# Reshaping an antibody against a DNA mismatch repair protein

The target was a DNA mismatch repair protein from Microbacteriaceae, possibly a single domain of it. Its binding site spanned strands, loops and a short helical stretch, mixing hydrophobic and charged side chains.

Target sequence: MTTLAFTGSQAVTRPGLHLVQLHDELWRVTRPSGDVLGYVEQFRVRAGLRFRAKRFIARQRRFVEMGEFWSMDDAVDCFGF

Starting antibody Fv: VH: QVQLQESGPGLVKPSETLSLTCTVSGFSVSQSVLHWVRQAPGKGLEWLGVIFASGYTYYNTPFTSRLTISVDTSKNQFSLKLSSVTAADTAVYYCARKGRLALLHWGQGTLVTVSS VL: EIVLTQSPDFQSVTPKEKVTITCRASQSVESALHWYQQKPDQSPKLLIKHATTLQSGIPSRFSGSGSGTDFTLTINSLEAEDAATYYCQQNYDYPYTFGQGTKLEIK

A model of the two together, with the target as the first chain:
């Protein structure tokens, strides 16, 4: 698990995005306003750790997978529109 | 170094399908958020759509029935097809790769003229 | 969709002077507003991202300000090579939209 700063605060501050770790392998991605954009899941495969980005698509009223990546940073990049 | 290069026919007849390919180097298309943008001669920039690593696409409203963006991971390319073209589709077409916040890497652009 | 309106459409400017270009959004885009420079026959080039952050490699005479609906691009001491068309662009929500552009020329 990648350790982020979350001692009672948002784990990572990026311009335009906040990540809140909900569980060891799950982060919620929000706008600074608090609007939920989606989440990132960490999971293990034979070759190491991967991260899956899922966005909430309001028009479809469901979460849609955006991709799987080898880094948290690449997964989070899916949430900048 | 990151590079994007558009390629395809510069002339397309009305009612036919405009088809372009963007070849990417320095990055894998399978791990990038990739866009198409166009610019009619003398006019401003118009966003066409995006494709995500999973293959999910979102198209600008006027193009939802005519536009297809797809990726070919084996060739490290992604493409645009725009069906039923008219003279209004004459433009320079750009492929672009999103960085963390904004469209960061752009191809050089390719002019497509729609004419009889 | 979010409409971006730039002002002015065109400006002829003396070298070394300060230039201000504005972009107004039809609804709040928070800080998801970016600025691009485009010279004739060239691709757009990212100048400012997230309203105020200068892109790596861009001269410090460029700066951005604003949030919400009102944004400004400033060139503090205009250079000859800054003659170009400037676009604001939002990605707060799909579809991405661009302002209509501001063309700067050197007197």
């Amino acid at each position: 698990m990648t350790t982020l700063a979350f001692t009672g605060s948002q784990a990572v501050t990026r311009p335009g995005l906040h990540l809140v770790q909900l569980h060891d392998e799950l982060w919620r991605v929000t706008r600074p306003s608090g609007d939920v954009l989606g989440y990132v899941e960490q999971f293990r495969v034979r070759a190491g750790l991967r991260f899956r980005a899922k966005r909430f698509i309001a028009r479809q009223r469901r979460f849609v997978e955006m991709g799987e990546f080898w880094s948290m940073d690449d997964a989070v990049d899916c949430f900048g529109f | 170094q990151v590079q994007l290069q558009e390629s395809g026919p510069g002339l397309v007849k009305p009612s036919e399908t405009l088809s372009l390919t963007c070849t990417v180097s320095g990055f894998s298309v399978s791990q990038s958020v990739l866009h198409w943008v166009r610019q009619a001669p003398g006019k401003g920039l118009e966003w066409l759509g995006v494709i995500f690593a999973s293959g999910y696409t979102y198209y600008n409203t006027p193009f939802t029935s005519r536009l297809t963006i797809s990726v070919d991971t084996s060739k490290n390319q992604f493409s645009l097809k725009l069906s039923s073209v008219t003279a209004a589709d004459t433009a320079v077409y750009y492929c672009a790769r999103k960085g963390r916040l904004a469209l960061l890497h752009w191809g050089q652009g390719t002019l497509v003229t729609v004419s009889s | 969709e979010i409409v971006l309106t730039q002002s002015p459409d065109f400006q002829s400017v003396t070298p070394k002077e300060k230039v201000t270009i504005t972009c107004r959004a039809s609804q709040s885009v928070e800080s998801a507003l970016h600025w691009y420079q485009q010279k004739p026959d060239q691709s757009p080039k990212l100048l400012i991202k997230h309203a105020t952050t200068l892109q790596s490699g861009i001269p410090s005479r460029f700066s951005g300000s604003g949030s919400g609906t009102d944004f400004t691009l400033t060139i503090n001491s205009l250079e000859a090579e800054d003659a170009a068309t400037y676009y604001c662009q939002q990605n707060y929500d799909y579809p991405y939209t661009f302002g209509q552009g501001t063309k700067l020329e050197i007197k």

All structures and outcomes here were computed from models of the interface, not measured. Antibody residues are marked heavy or light and numbered sequentially along each chain; unmarked residues belong to the target. Each mutant was built on the incumbent, the best design so far.

## Heavy S54W and light E30Y

Heavy S54, in CDR-H2, hydrogen-bonded to the backbone of E65 and M66, while light E30, in CDR-L1, grazed R31, P32 and S33. With tryptophan and tyrosine in their places, predicted binding was far looser than the incumbent's.

No reliable pose emerged. Tryptophan may have crowded the target strand, though neither replacement was tested alone.

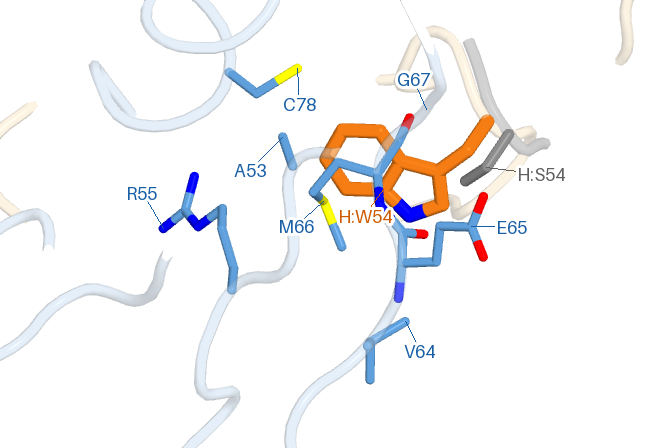
Heavy S54W laid onto the earlier pose near E65, M66 and G67, with the old side chain gray, the new one orange and target residues blue. Throughout, dashed lines are the polar contacts of just the one model drawn; the description keeps to bonds found in a majority of the models.

## Heavy S54L and light Y94V

Leucine replaced the same strand-binding serine, and valine replaced light Y94, which brushed R55 from CDR-L3. Carrying both, the antibody was predicted to be a far weaker binder.

Again the pose was uncertain. Bulk at heavy 54 was a shared suspect, but the valine may have contributed.

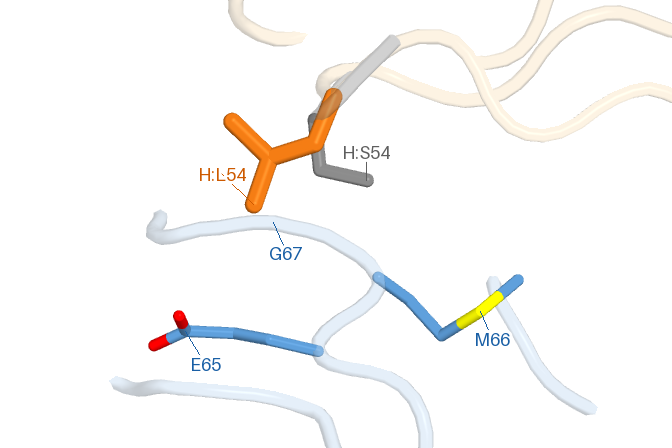
Heavy S54L beside E65, M66 and G67.

## Heavy S30T and light Y94F

Heavy S30, in CDR-H1, had no lasting target contact, and light Y94 only skimmed R55. When threonine and phenylalanine were introduced, the modelled complex was tighter, and this mutant became the incumbent.

Light F94 packed against R55, while heavy T30 stayed clear. Heavy K98 gained a hydrogen bond to the D77 backbone, and heavy Q31 left F69. Dropping the hydroxyl may have let the ring settle closer, but its contribution was not isolated.

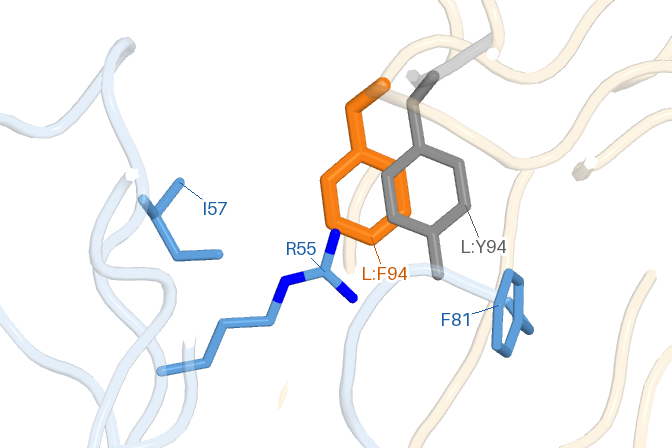
Light Y94F with R55, I57 and F81.

## Light T53Q

Light T53, in CDR-L2, made no consistent contact with the target. The computed binding outlook for glutamine was likely neutral, and the incumbent stayed.

The longer side chain just reached P15, presumably too lightly to matter.

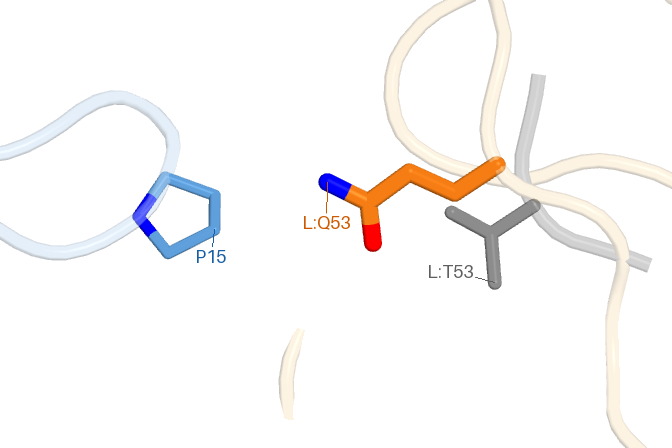
Light T53Q near P15.

## Heavy R100N

Heavy R100, in CDR-H3, formed salt bridges with D74 and D77 but lay near the like-charged R14. Asparagine was flagged in the prediction as probably looser than the incumbent.

It merely grazed D77. Here, losing the salt bridges apparently cost more than relieving the repulsion saved.

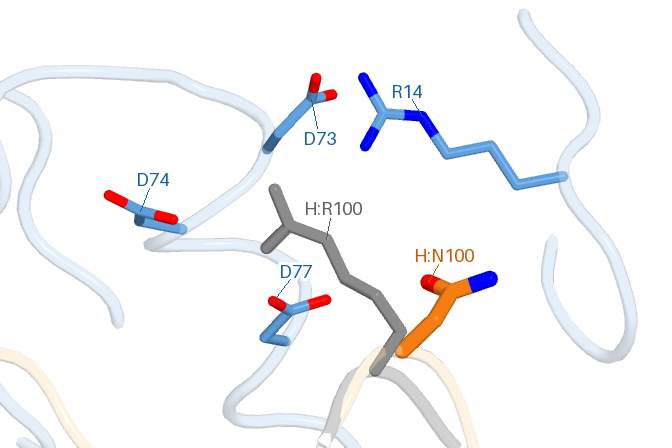
Heavy R100N among R14, D73, D74 and D77.

## Heavy Y56A

Heavy Y56, in CDR-H2, lay against I57, Q60, V64 and M66 and hydrogen-bonded to Q60. Carrying alanine instead, the antibody was expected to bind more weakly than the incumbent.

Alanine scarcely reached V64 and E65, and neighboring contacts shifted. A methyl group probably could not cover the hydrophobic patch as the ring had.

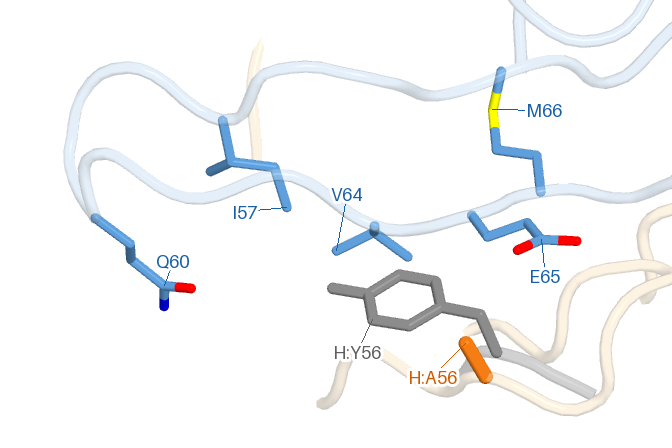
Heavy Y56A with I57, Q60, V64 and M66.

## Heavy G99K

Heavy G99, in CDR-H3, had no stable partner on the target. When lysine was introduced, the predicted complex was tighter, making this the new incumbent.

Heavy K99 formed a salt bridge with D74, which heavy R100 gave up. Heavy Q31 gained contacts with F69 and W70, while heavy Y56 lost Q60. A flexible positive side chain seemed well suited to this acidic helix.

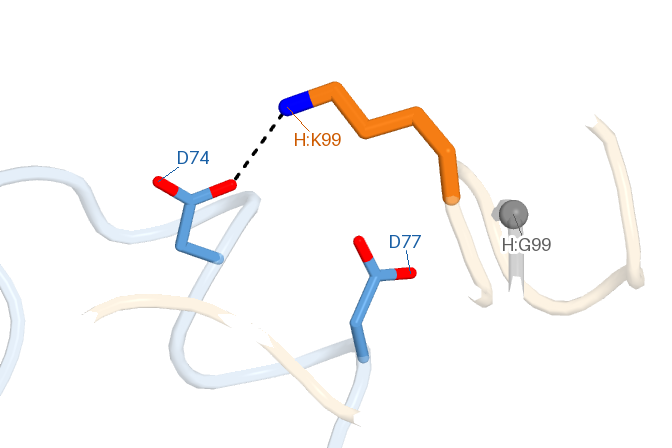
Heavy G99K beside D74 and D77.

## Heavy S54N and heavy K98W

Heavy S54 bonded to the backbone of E65 and M66, and heavy K98, in CDR-H3, to that of D77 and F79. For asparagine and tryptophan together, the computed outlook was likely negative.

Heavy W98 rested on D77 and G80 and kept the D77 bond. However, both heavy A53 and the side chain at heavy 54 lost hydrogen bonds to M66. Disturbed strand pairing may explain the decline, as might tryptophan's bulk.

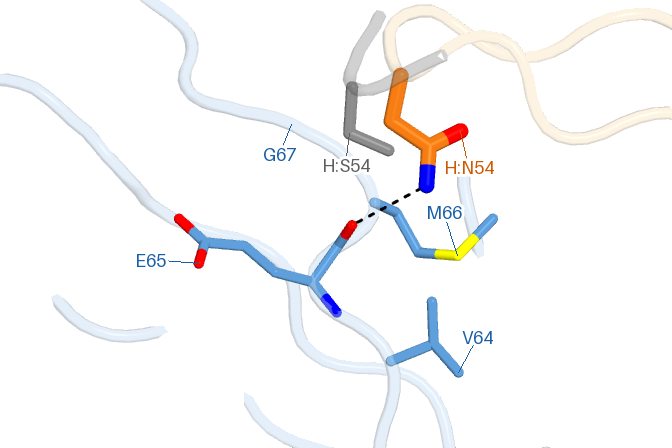
Heavy S54N along V64, E65, M66 and G67.

## Heavy Y56F and light H50Y

Heavy Y56 covered I57, V64 and M66, and light H50, in CDR-L2, leaned on P15. The mutant with phenylalanine and tyrosine was probably indistinguishable from the incumbent in predicted binding, and was not kept.

Heavy F56 covered the same patch, suggesting that the ring mattered more than its hydroxyl. Light Y50 added contact with G16, without evident benefit.

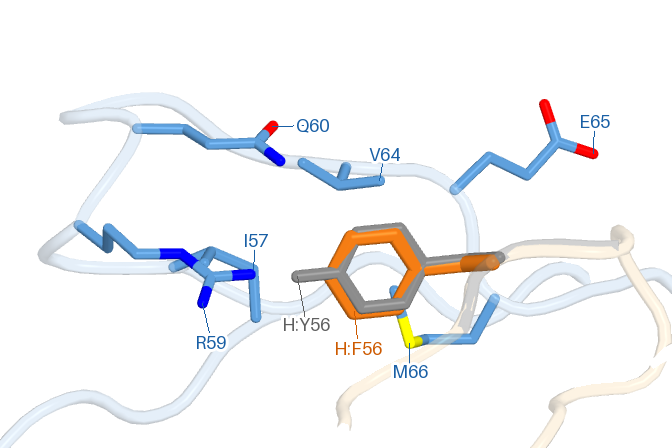
Heavy Y56F with I57, V64 and M66.

## Heavy K98D and light Y92F

Heavy K98 bonded to the D77 and F79 backbone, while light Y92, in CDR-L3, held R31 through packing and a backbone hydrogen bond. Carrying aspartate and phenylalanine, the antibody was modelled as a far weaker binder.

Light F92 kept its hold on R31 and added F81, but heavy D98 hardly met D77, and heavy V33 and heavy L101 lost contacts there. Repulsion between the aspartates was the likelier culprit.

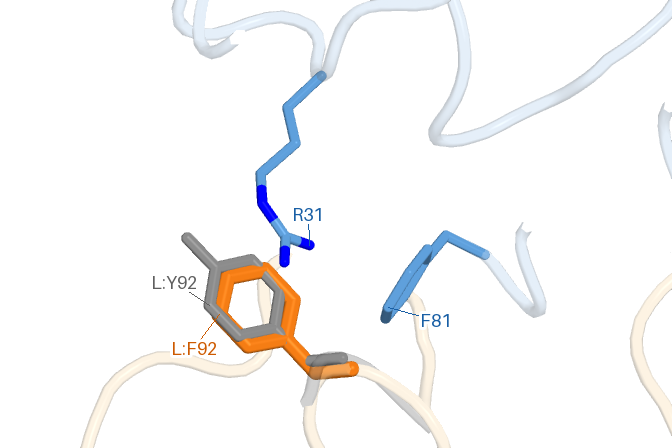
Light Y92F with R31 and F81.

## Heavy K98F and heavy R100N

Heavy K98 still bonded to D77 and F79, and heavy R100 now had a salt bridge with D73 and a backbone hydrogen bond to D77. With phenylalanine and asparagine introduced, the computed complex was tighter, and both were carried forward.

Heavy F98 packed against D77 and G80, heavy N100 kept the backbone bond, and heavy Y58 gained a hydrogen bond to R59. Heavy R100N had hurt on its own earlier. Perhaps arginine became dispensable once heavy K99 paired with D74, or perhaps the new ring outweighed its loss.

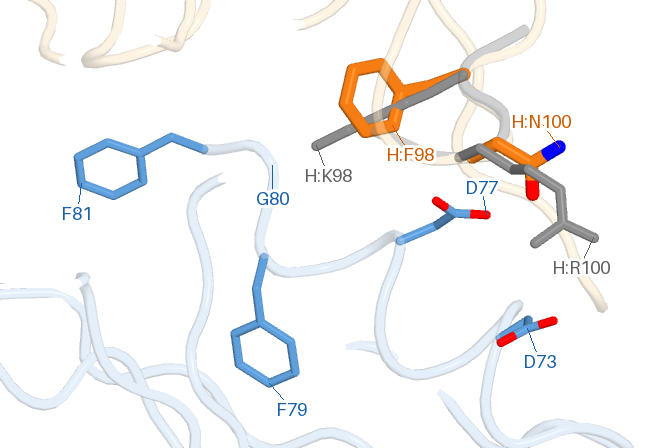
Heavy K98F and heavy R100N with D73, D77, F79, G80 and F81.

## Heavy S32G

Heavy S32, in CDR-H1, made only glancing contact with F69. The predicted outlook for glycine was likely negative.

That contact faded, and neighboring heavy V33 came away from C78. Glycine may have made the loop too flexible.

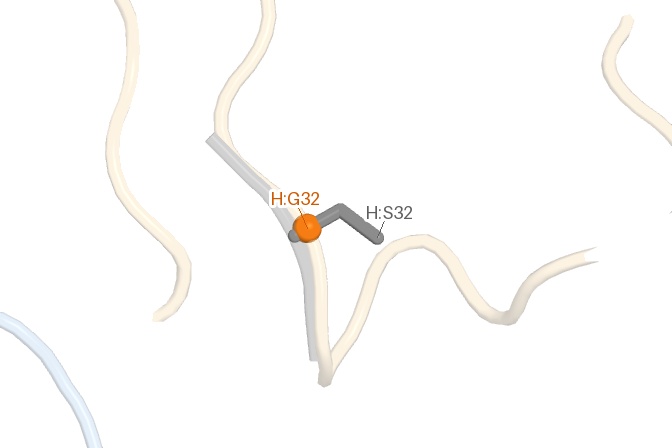
Heavy S32G, with no target residue close enough to be drawn.

## Heavy F98H

Heavy F98 sat against D77 and G80. Histidine was flagged as probably looser than the incumbent in the model.

It hydrogen-bonded to the D77 backbone and touched F81, while heavy L101 shifted from V76 to D77. The new polar bond apparently did not repay the loss of phenylalanine's packing.

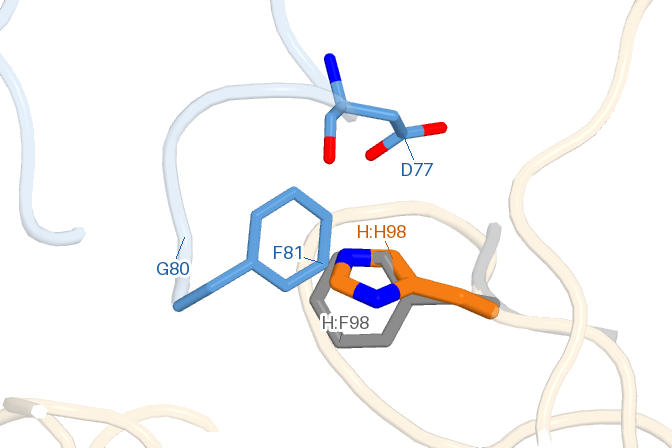
Heavy F98H near D77, G80 and F81.

## Heavy S32A and heavy S54V

Heavy S32 brushed F69, and heavy S54 bonded to E65 and M66. Carrying alanine and valine, the antibody was predicted to bind about as well as the incumbent, which stayed.

Heavy A32 still brushed F69. Heavy V54 kept its packing against M66, but the strand hydrogen bonds at heavy 53 and 54 disappeared. The contacts did not explain why that cost so little.

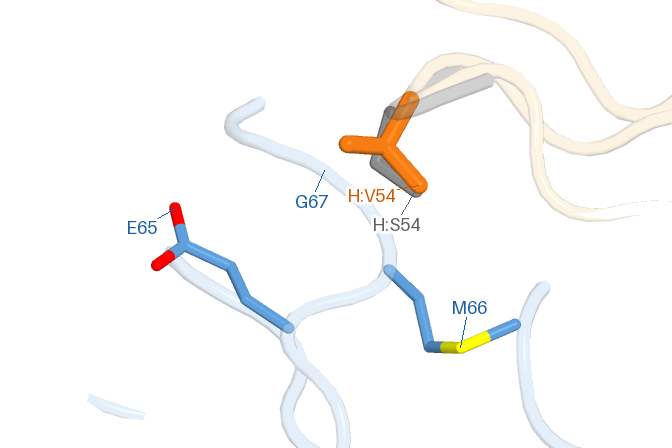
Heavy S54V beside E65, M66 and G67.

## Light D93E

Light D93, in CDR-L3, only just reached F81. When glutamate was introduced, the modelled complex was tighter, and this mutant became the incumbent.

Light E93 packed against F81, and heavy V33 regained D77, although heavy Y58 lost R59. Since the charge was unchanged, the extra reach was the probable benefit.

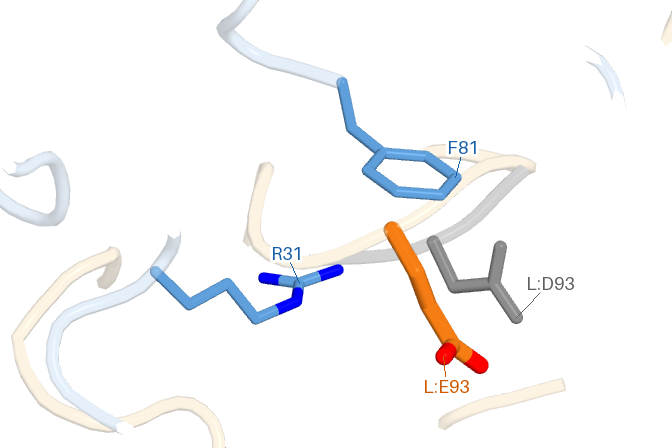
Light D93E with R31 and F81.

## The resulting design

The best design combined heavy S30T, K98F, G99K and R100N with light D93E and Y94F. It was predicted to bind far better than the start, with a confidently modelled interface.

Final sequence: VH: QVQLQESGPGLVKPSETLSLTCTVSGFSVTQSVLHWVRQAPGKGLEWLGVIFASGYTYYNTPFTSRLTISVDTSKNQFSLKLSSVTAADTAVYYCARFKNLALLHWGQGTLVTVSS VL: EIVLTQSPDFQSVTPKEKVTITCRASQSVESALHWYQQKPDQSPKLLIKHATTLQSGIPSRFSGSGSGTDFTLTINSLEAEDAATYYCQQNYEFPYTFGQGTKLEIK

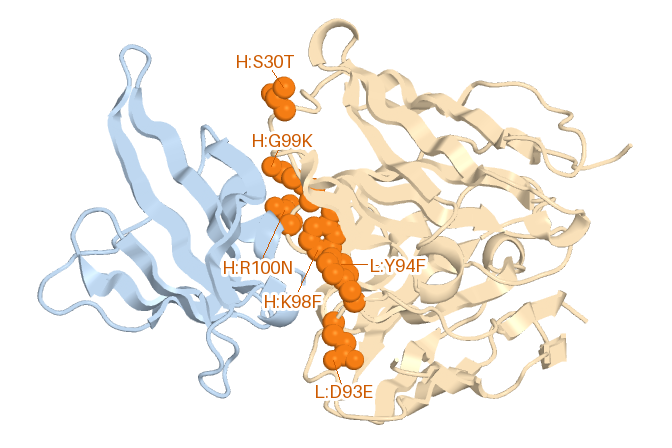
The whole final complex, with the target pale blue, the antibody pale orange and the side chains that differ from the start as orange spheres.

## What this target wants

Around the acidic helix, the predictions favored lysine at heavy 99 to pair with D74 and phenylalanine at heavy 98 against D77 and G80. Asparagine at heavy 100 was favored only in their company. Beside them, hydrophobic heavy L101 covered P15, L17 and V76.

Along the strands, they favored an aromatic ring at heavy 56 over I57, V64 and M66, and a small residue at heavy 54, where serine supplied hydrogen bonds and valine appeared tolerated. On the light chain, the preferred design set glutamate at light 93 and phenylalanine at light 94 against F81, while light Y92 held R31.

The predictions argued against alanine at heavy 56, glycine at heavy 32 and histidine at heavy 98. Less directly, because the evidence came from paired replacements, they also discouraged bulk at heavy 54 and a negative charge at heavy 98, next to D77.